Reshaping a minibinder against D-ribose pyranase

The starting design is an 81-residue minibinder, and its target is D-ribose pyranase from Acidaminobacter, possibly just one domain of it. All structures and changes in binding described here are computed, and none is measured.

Target sequence: MSRNPILNAELNAALSKVGAGDRVALIAARFPAPEGVEVIDLALCDGVPSFKTAFELLVMQLDVDQVTRTEELEKQSPELQKLIEAQTEAVGAKLEALTYRQFKVLAKTARFAVRVGETEVQASVIIREREV

Starting design: MSELEREYFARFQRVLLKRYYRDLKENGASEEHLEYVKELIENPPFKSPEELREFIKGIEDEKMRKKYLAQLEMYERLISQ

A model of the two together, with the target as the first chain:
Amino acid sequence: MSRNPILNAELNAALSKVGAGDRVALIAARFPAPEGVEVIDLALCDGVPSFKTAFELLVMQLDVDQVTRTEELEKQSPELQKLIEAQTEAVGAKLEALTYRQFKVLAKTARFAVRVGETEVQASVIIREREV
Amino acid sequence: MSELEREYFARFQRVLLKRYYRDLKENGASEEHLEYVKELIENPPFKSPEELREFIKGIEDEKMRKKYLAQLEMYERLISQ
Repeated sequence: MSRNPILNAELNAALSKVGAGDRVALIAARFPAPEGVEVIDLALCDGVPSFKTAFELLVMQLDVDQVTRTEELEKQSPELQKLIEAQTEAVGAKLEALTYRQFKVLAKTARFAVRVGETEVQASVIIREREV
Repeated sequence: MSELEREYFARFQRVLLKRYYRDLKENGASEEHLEYVKELIENPPFKSPEELREFIKGIEDEKMRKKYLAQLEMYERLISQ
């Protein structure tokens, strides 16, 4: 029997409100919360929920055209860099990079942020719903 | 299927169909074909992953067919946990 992959009511409600051109941040547990942005905090413990699971769930629910990562990610976590590249390509989105400082500025424009149990700060992305 | 499950699947199939529409447009599909797929996006007709799978299997372009089967398989893995 199939089940809804997202059980969290707050996240489901937030996703239903995402419109053309909106950004959603997916942030690591230790990533500083973007000022003025609603945070849907799913972090339970180290590694739970994983960045991978959260990223997959989001890109199946949003018509993503752009994924932004930090420039620092490649050096800090080559494995997560490869994961983000593969999933972004699989859904036909563009992968962009910003410095950590620039990434934090862009994150303030997100409609909301989803916080997960990933402890690597650079394991964060900003995804954008296609404009039109 | 619960209302929440139906809503999630409806959104997933819309996203998949939007990606398919854009692939067709980039590959020069006829206006009639594009309008057909646009109608599917506006009123997603598939009631289950099995119905969506049969639609994807009918896609003639092998590269597109494999691409959208992979996205459906990702969905199926997540709902089976």

The binder lays its first and fourth helices against the target. Helix 1 runs from the target's N-terminal loop, past the helix carrying target Met60 and Gln61, to the loop at target Leu62 and Asp63. Helix 4 lies beside target Glu56, Leu57 and Met60. Each variant is built on the running best and compared with it. Residues are the binder's unless marked as the target's.

1. Met1, at the binder's tip, has no lasting contact with the target. Might you tell me whether p.Met1Leu makes this a weaker binder? Result: Not weaker, just about equivalent in prediction. Leu1 also stays clear of the target, which probably explains the indifference. The starting design remains the running best.

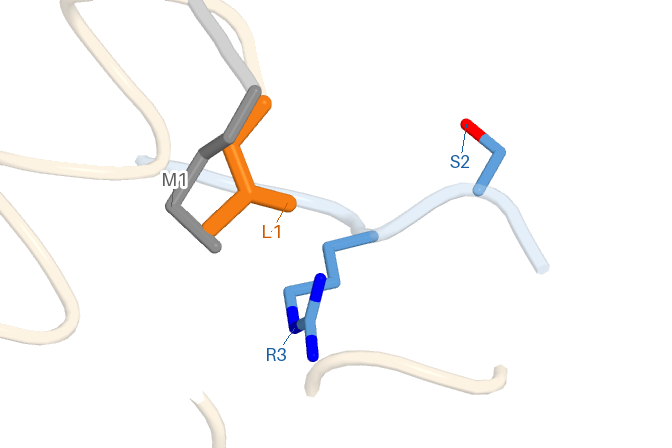
The p.Met1Leu change near target Ser2 and Arg3, with the old side chain in gray, the new one in orange and target residues in blue. Here and below, any dashes link polar atoms that lie close in one sampled model; some don't hold up in repeat predictions, and the text doesn't count them.

2. Arg22, in helix 1, forms a salt bridge with target Asp63 but also lies against the like-charged target Arg130. Should p.Arg22Gln go into an affinity-maturation round? Result: Optional; predicted binding seems unaffected. Neutral Gln22 still touches target Arg130, and losing the attraction may be offset by losing the repulsion. Arg22 stays.

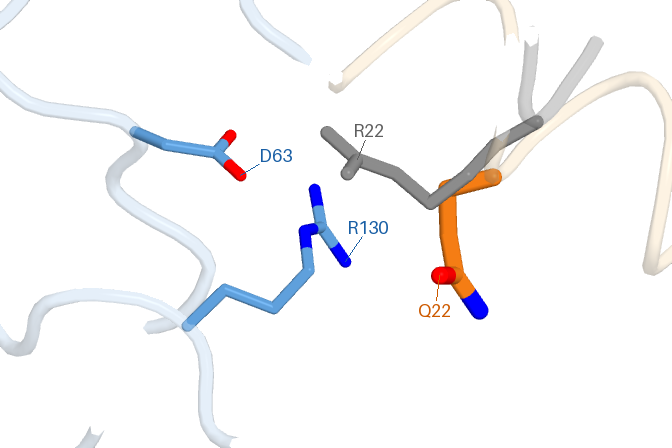
The p.Arg22Gln change with target Asp63 and Arg130.

3. Arg11, in helix 1, rests on target Gln61 and hydrogen-bonds to it. Can you tell me if p.Arg11Lys compromises binding? Result: No, modelled binding is intact. Lys11 keeps the contact without the hydrogen bond, so a long, positive side chain seems sufficient in this pose. With nothing gained, Arg11 stays.

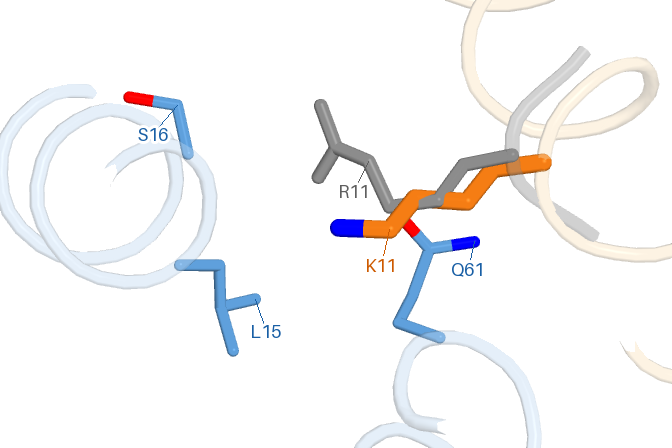
The p.Arg11Lys change with target Leu15, Ser16 and Gln61.

4. In helix 1, Tyr8 lies against target Asn4, Pro5, Ile6 and Gln61, while Val15 meets target Leu62 and Asp63. What does p.Tyr8Met + p.Val15Trp do to affinity? Result: It lowers predicted affinity, and both changes are dropped. The variant cannot be placed reliably on the target, so its contacts are unknown. Tryptophan may be too bulky beside the target loop, but either change could be responsible.

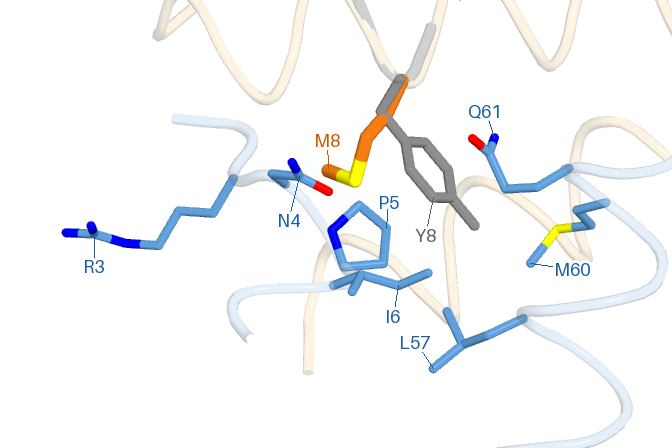
The p.Tyr8Met change, with the variant laid onto the earlier design's pose, near target Asn4, Pro5, Ile6 and Gln61.

5. Arg22 pairs with target Asp63 beside target Arg130, and Lys67, in helix 4, only grazes target Ala90. After p.Arg22Lys + p.Lys67Arg, how well does the binder bind? Result: About as well as before, by prediction. Lys22 loses the salt bridge yet remains near the positive target Arg130, and Arg67 reaches target Gly92. This again suggests that the bridge is dispensable. Neither change is kept.

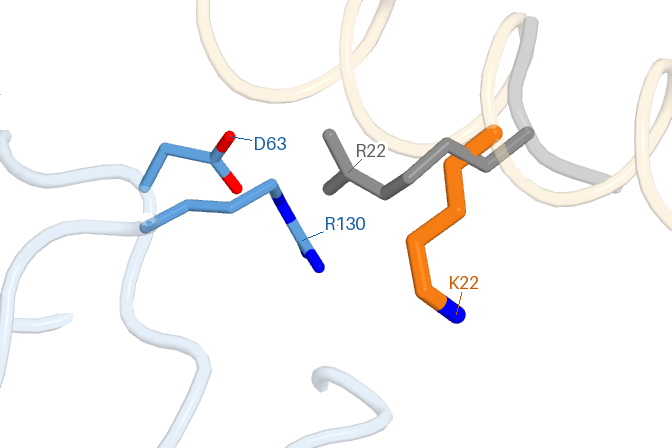
The p.Arg22Lys change with target Asp63 and Arg130.

6. Met74, in helix 4, sits against target Glu56 and Met60. Would p.Met74Thr be likely to compromise the binder's hold? Result: Unlikely; the computed hold tightens greatly. Thr74 touches the same residues, while Tyr8 gains contact with target Met60 and a hydrogen bond to the backbone of target Leu57. The shorter side chain may let the binder settle better around the target helix. This variant becomes the running best.

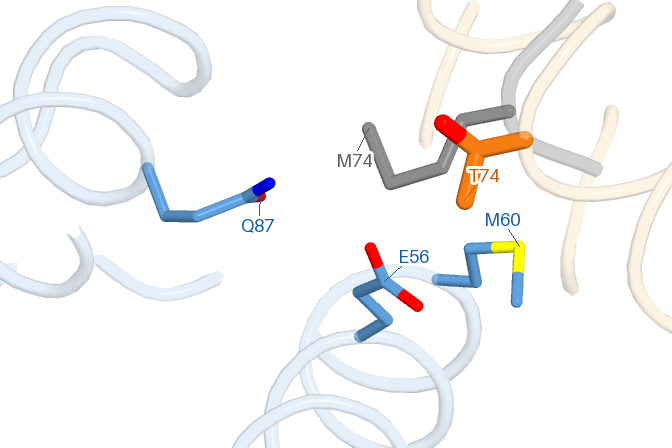
The p.Met74Thr change with target Glu56, Met60 and Gln87.

7. Tyr8 now spans the target's N-terminal loop and target Leu57, Met60 and Gln61, whereas Ser48 is in a loop off the interface. I wonder, does p.Tyr8Leu + p.Ser48Thr make a weaker binder? Result: Not weaker; far stronger in prediction. Leu8 keeps target Ile6 and Gln61, and Thr48 stays off the target. The pose shifts, bringing Leu4 against target Leu7 and Asn12 and letting Glu7 hydrogen-bond to that asparagine. Removing the large ring plausibly permits this seating, though the pair alone cannot assign credit. Both changes enter the running best.

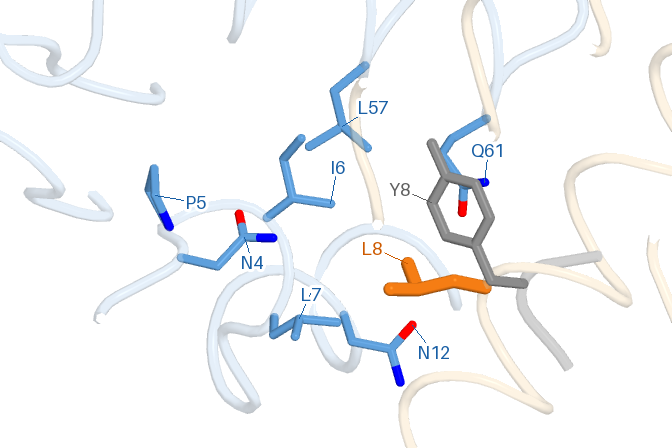
The p.Tyr8Leu change with target Ile6, Leu7, Asn12 and Gln61.

8. Val15 still rests on the loop at target Leu62 and Asp63. Should p.Val15Ile go forward for maturation? Result: No; it seems to undermine predicted binding badly. Ile15 touches the same residues, while Arg11 loses target Leu15. The extra carbon may nudge helix 1 in this background, but the contacts do not explain so large a drop.

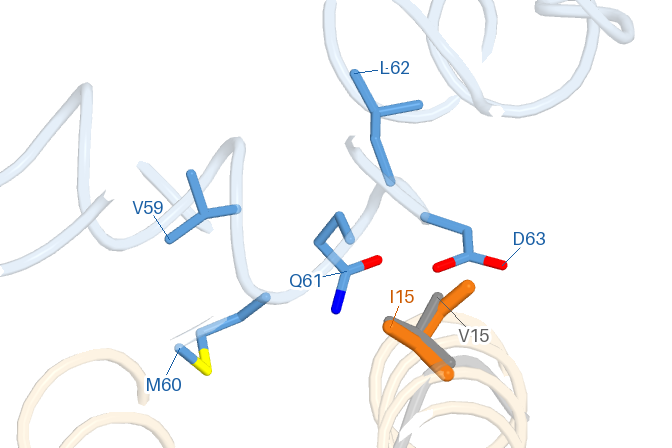
The p.Val15Ile change with target Gln61, Leu62 and Asp63.

9. Arg19, in helix 1, hydrogen-bonds to the backbone of target Val59 and Leu62 and leans on target Val91. Can you tell me if p.Arg19Ile compromises binding? Result: Yes, modelled binding is severely compromised, so Arg19 stays. Ile19 retains only target Val91. Arginine suits the exposed carbonyl oxygens at the end of a helix, and a hydrocarbon side chain cannot donate to them, which likely accounts for the loss.

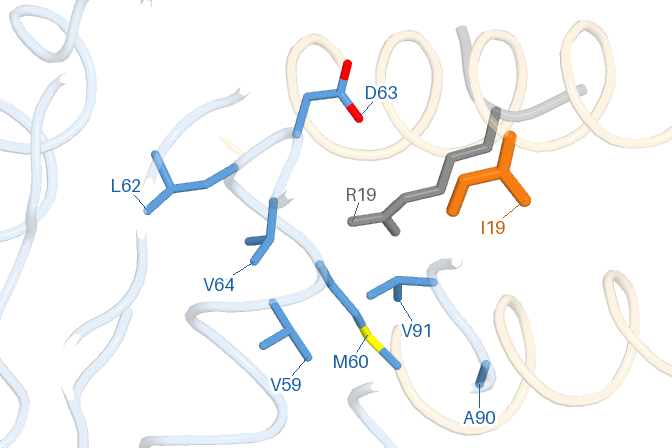
The p.Arg19Ile change with target Val59, Leu62 and Val91.

10. Leu8 touches target Ile6 and Gln61, and Val15 touches target Leu62 and Asp63. What does p.Leu8Glu + p.Val15Ile do to affinity? Result: It lowers computed affinity sharply, and the pair is discarded. Glu8 hydrogen-bonds to the backbone of target Ile6, but Leu4, Glu7 and Arg11 lose links to target Asn12. A charge may suit this partly greasy spot poorly, although Ile15 alone is already very costly.

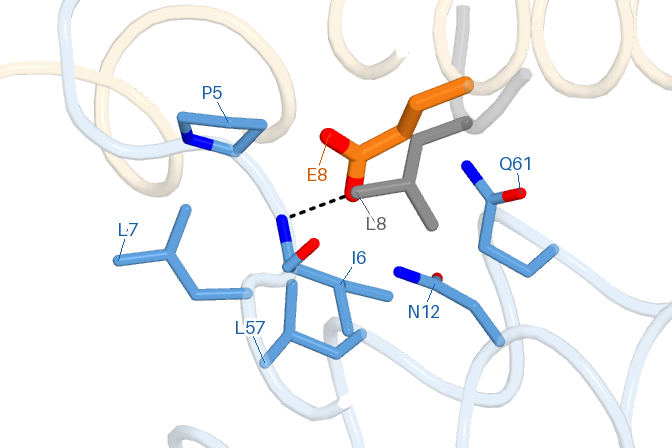
The p.Leu8Glu change with target Pro5, Ile6, Asn12 and Gln61.

11. In helix 4, Gln71 touches target Met60, and Leu78 lies along target Thr53, Glu56 and Leu57. After p.Gln71Met + p.Leu78Phe, how well does the binder bind? Result: Far less well, by prediction, so neither change is kept. Met71 leaves the target, while Phe78 reaches target Met60. The pose shifts, separating Leu4 and Glu7 from target Asn12 and Phe12 from target Met60. The added ring may pry the binder out of position, though it does not act alone here.

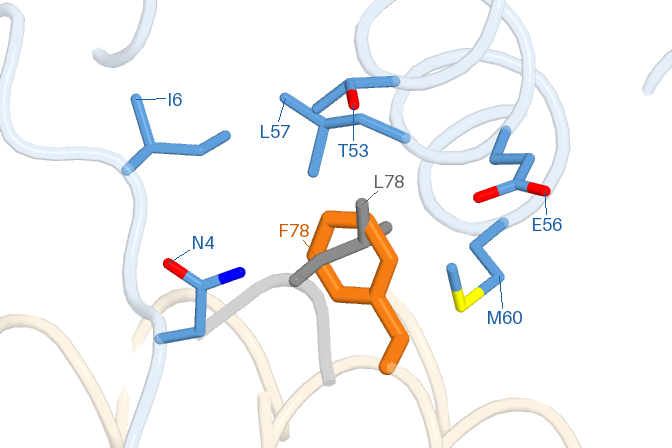
The p.Leu78Phe change with target Asn4, Thr53, Leu57 and Met60.

12. Gln71 offers a polar side chain to target Met60. Would p.Gln71Met by itself be likely to compromise the hold? Result: Yes, the modelled hold weakens, and Gln71 stays. Met71 still meets target Met60, but Val15 loses target Asp63 and Thr74 loses target Glu56, hinting at a less favorable seating. The drop is smaller than for the previous pair, suggesting that Phe78 adds harm of its own.

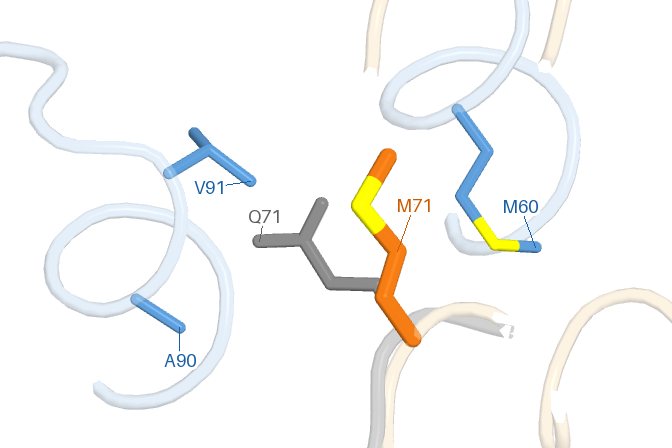
The p.Gln71Met change with target Met60, Ala90 and Val91.

13. Tyr75, in helix 4, just brushes target Gln61. Might you tell me whether p.Tyr75Phe makes a weaker binder? Result: Not weaker; predicted to be stronger, in fact. Phe75 is equally marginal at the interface, but Arg11 gains a hydrogen bond to the backbone of target Asn12. Removing the hydroxyl may help indirectly, through how the binder's helices sit. This variant becomes the running best.

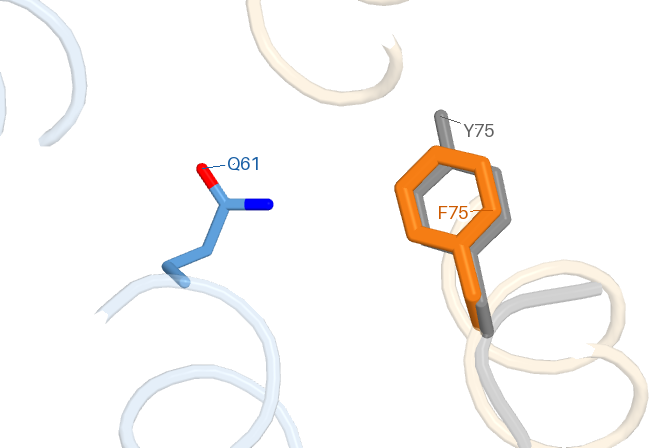
The p.Tyr75Phe change with target Gln61.

14. Phe12, in helix 1, presses against target Met60. Should p.Phe12Val go into the maturation round? Result: No; it seems to undermine computed binding heavily. Val12 still reaches target Met60, but hydrogen bonds vanish between Leu8 and target Gln61, and from Arg11 to target Ser16 and the backbone of target Asn12. Valine branches close to the backbone and favors helices poorly, so it may unsettle this stretch.

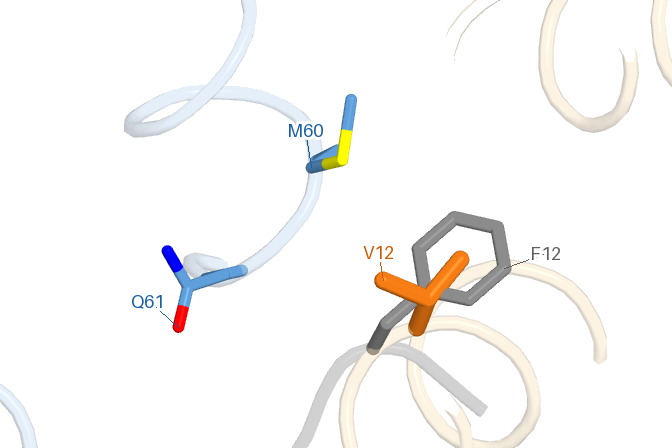
The p.Phe12Val change with target Met60 and Gln61.

15. Phe75 makes only glancing contact with target Gln61. Can you tell me if p.Phe75Gly compromises binding? Result: Yes, predicted binding suffers greatly, and Phe75 stays. Gly75 is out of the target's reach, and Arg11 loses target Leu15 and its bond to the backbone of target Asn12. The ring probably supports the binder's own structure, whereas glycine leaves a gap and loosens a helix.

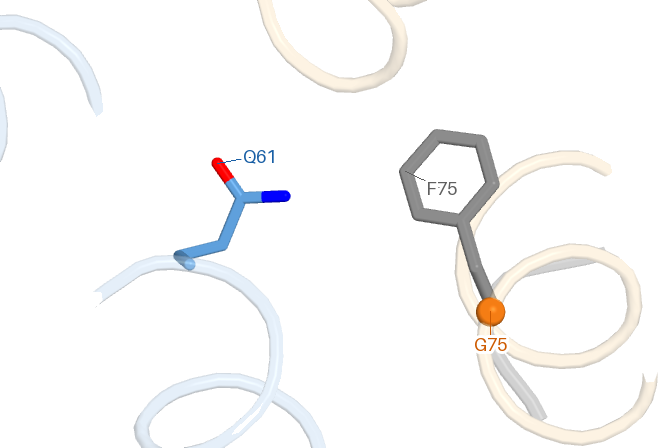
The p.Phe75Gly change with target Gln61.

16. Leu8 now sits between target Asn12 and Gln61. What does the reversion p.Leu8Tyr do to affinity? Result: It lowers modelled affinity steeply, so Leu8 stays. Tyr8 spreads over target Pro5, Ile6, Leu57 and Gln61, while Leu4, Glu7 and Arg11 lose links to target Asn12. The ring apparently keeps helix 1 from that site despite touching more of the target itself. This points to Leu8 as the main source of the gain in variant 7.

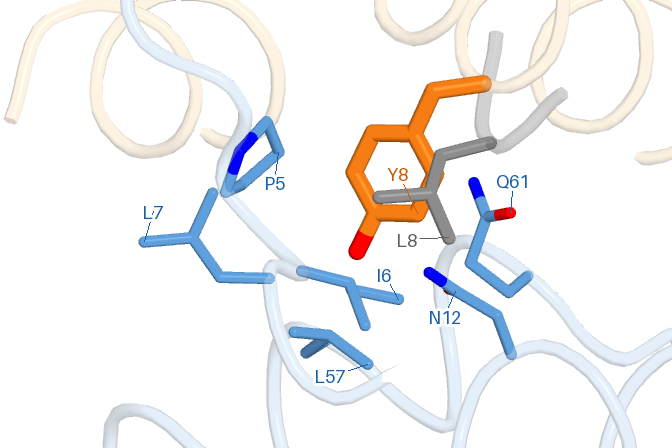
The p.Leu8Tyr change with target Pro5, Ile6, Asn12, Leu57 and Gln61.

17. Arg19 grips the backbone of target Val59 and Leu62, while Ile79, in helix 4, skims target Leu7. After p.Arg19Gln + p.Ile79Val, how well does the binder bind? Result: Less well, by prediction, and both changes are dropped. Val79 still skims target Leu7, but Gln19 loses the backbone bonds and hardly reaches target Val91. Glutamine is probably too short, a reading that fits variant 9, although Val79 may contribute.

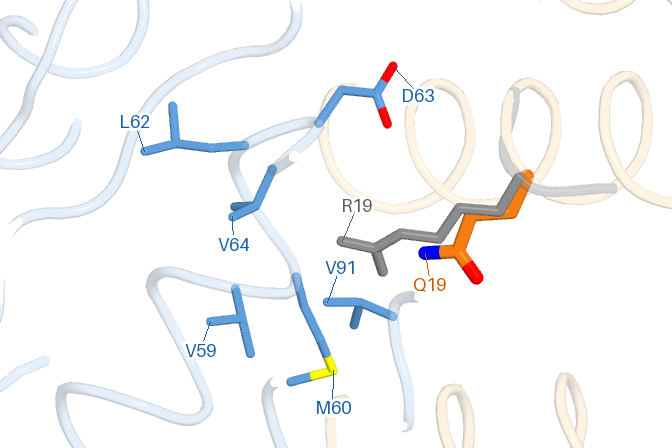
The p.Arg19Gln change with target Val59, Leu62 and Val91.

18. Glu7 hydrogen-bonds to target Asn12, and Leu78 lies on target Glu56 and Leu57, with a backbone hydrogen bond to target Asn4. Would p.Glu7Thr + p.Leu78Pro be likely to compromise the hold? Result: Yes, the computed hold is far weaker, and the pair is rejected. The pose shifts, Thr7 leaves the target, Pro78 meets target Arg3 instead, and Arg11 loses target Leu15 and Ser16. Proline may distort helix 4 and threonine may lack reach, but their effects cannot be separated.

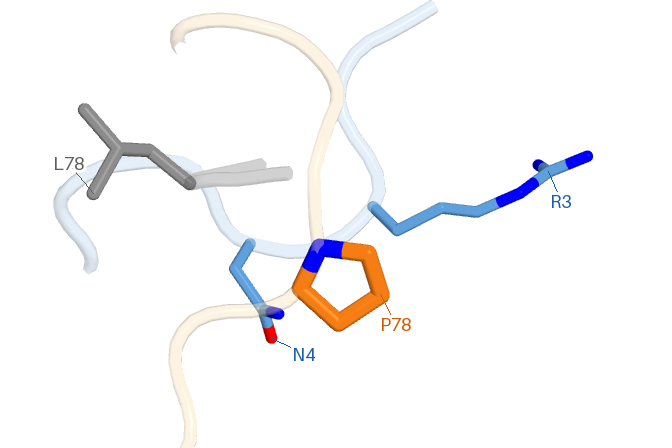
The p.Leu78Pro change, with the old binder laid onto the new pose, near target Arg3 and Asn4.

19. Phe12 rests on target Met60, and Val15, about a helical turn away, on target Leu62 and Asp63. I wonder, does p.Phe12Ala + p.Val15Ile make a weaker binder? Result: Not weaker, just about equivalent in prediction. Ala12 only brushes target Met60 and Gln61, Ile15 keeps valine's partners, and Phe75 moves onto target Met60. Given the cost of Val12 and Ile15 separately, small, helix-friendly alanine may be making room for isoleucine, though the contacts do not establish this. The running best is unchanged.

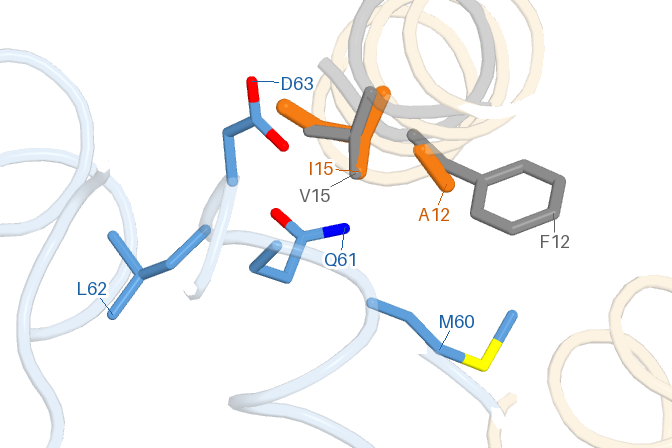
The p.Phe12Ala + p.Val15Ile changes with target Met60, Gln61, Leu62 and Asp63.

The best design overall is variant 13, carrying p.Tyr8Leu + p.Ser48Thr + p.Met74Thr + p.Tyr75Phe. It is predicted to bind far better than the start, with a confidently modelled interface.

Final design: MSELERELFARFQRVLLKRYYRDLKENGASEEHLEYVKELIENPPFKTPEELREFIKGIEDEKMRKKYLAQLETFERLISQ

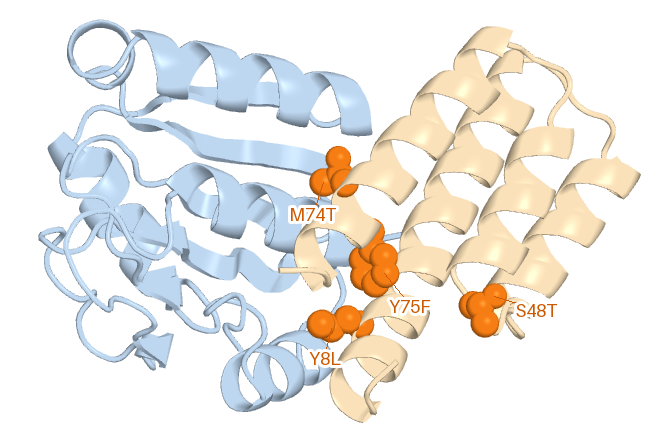
The whole final complex, with the target in pale blue, the binder in pale orange and side chains that differ from the start as orange spheres.

What does this target want from a binder? Along helix 1, the predictions favor leucine over tyrosine at position 8, in a pose where Leu4, Glu7 and Arg11 all engage target Asn12 and Arg11 also reaches target Ser16 and Gln61. Position 19 appears to need arginine's long reach and hydrogen-bond donors for the backbone of target Val59 and Leu62. Positions 12 and 15 are best considered together, since phenylalanine with valine and alanine with isoleucine fare alike. Positions 1 and 22 look tolerant.

Along helix 4, the predictions favor small threonine at 74 against target Glu56 and Met60, glutamine over methionine at 71, a supporting phenylalanine at 75 and leucine at 78 beside target Leu57. They argue against shortening Arg19, introducing Val12 or Ile15 alone, or placing glycine at 75. They also disfavor, with less certainty because these come in pairs, glutamate at 8, tryptophan at 15, and phenylalanine or proline at 78.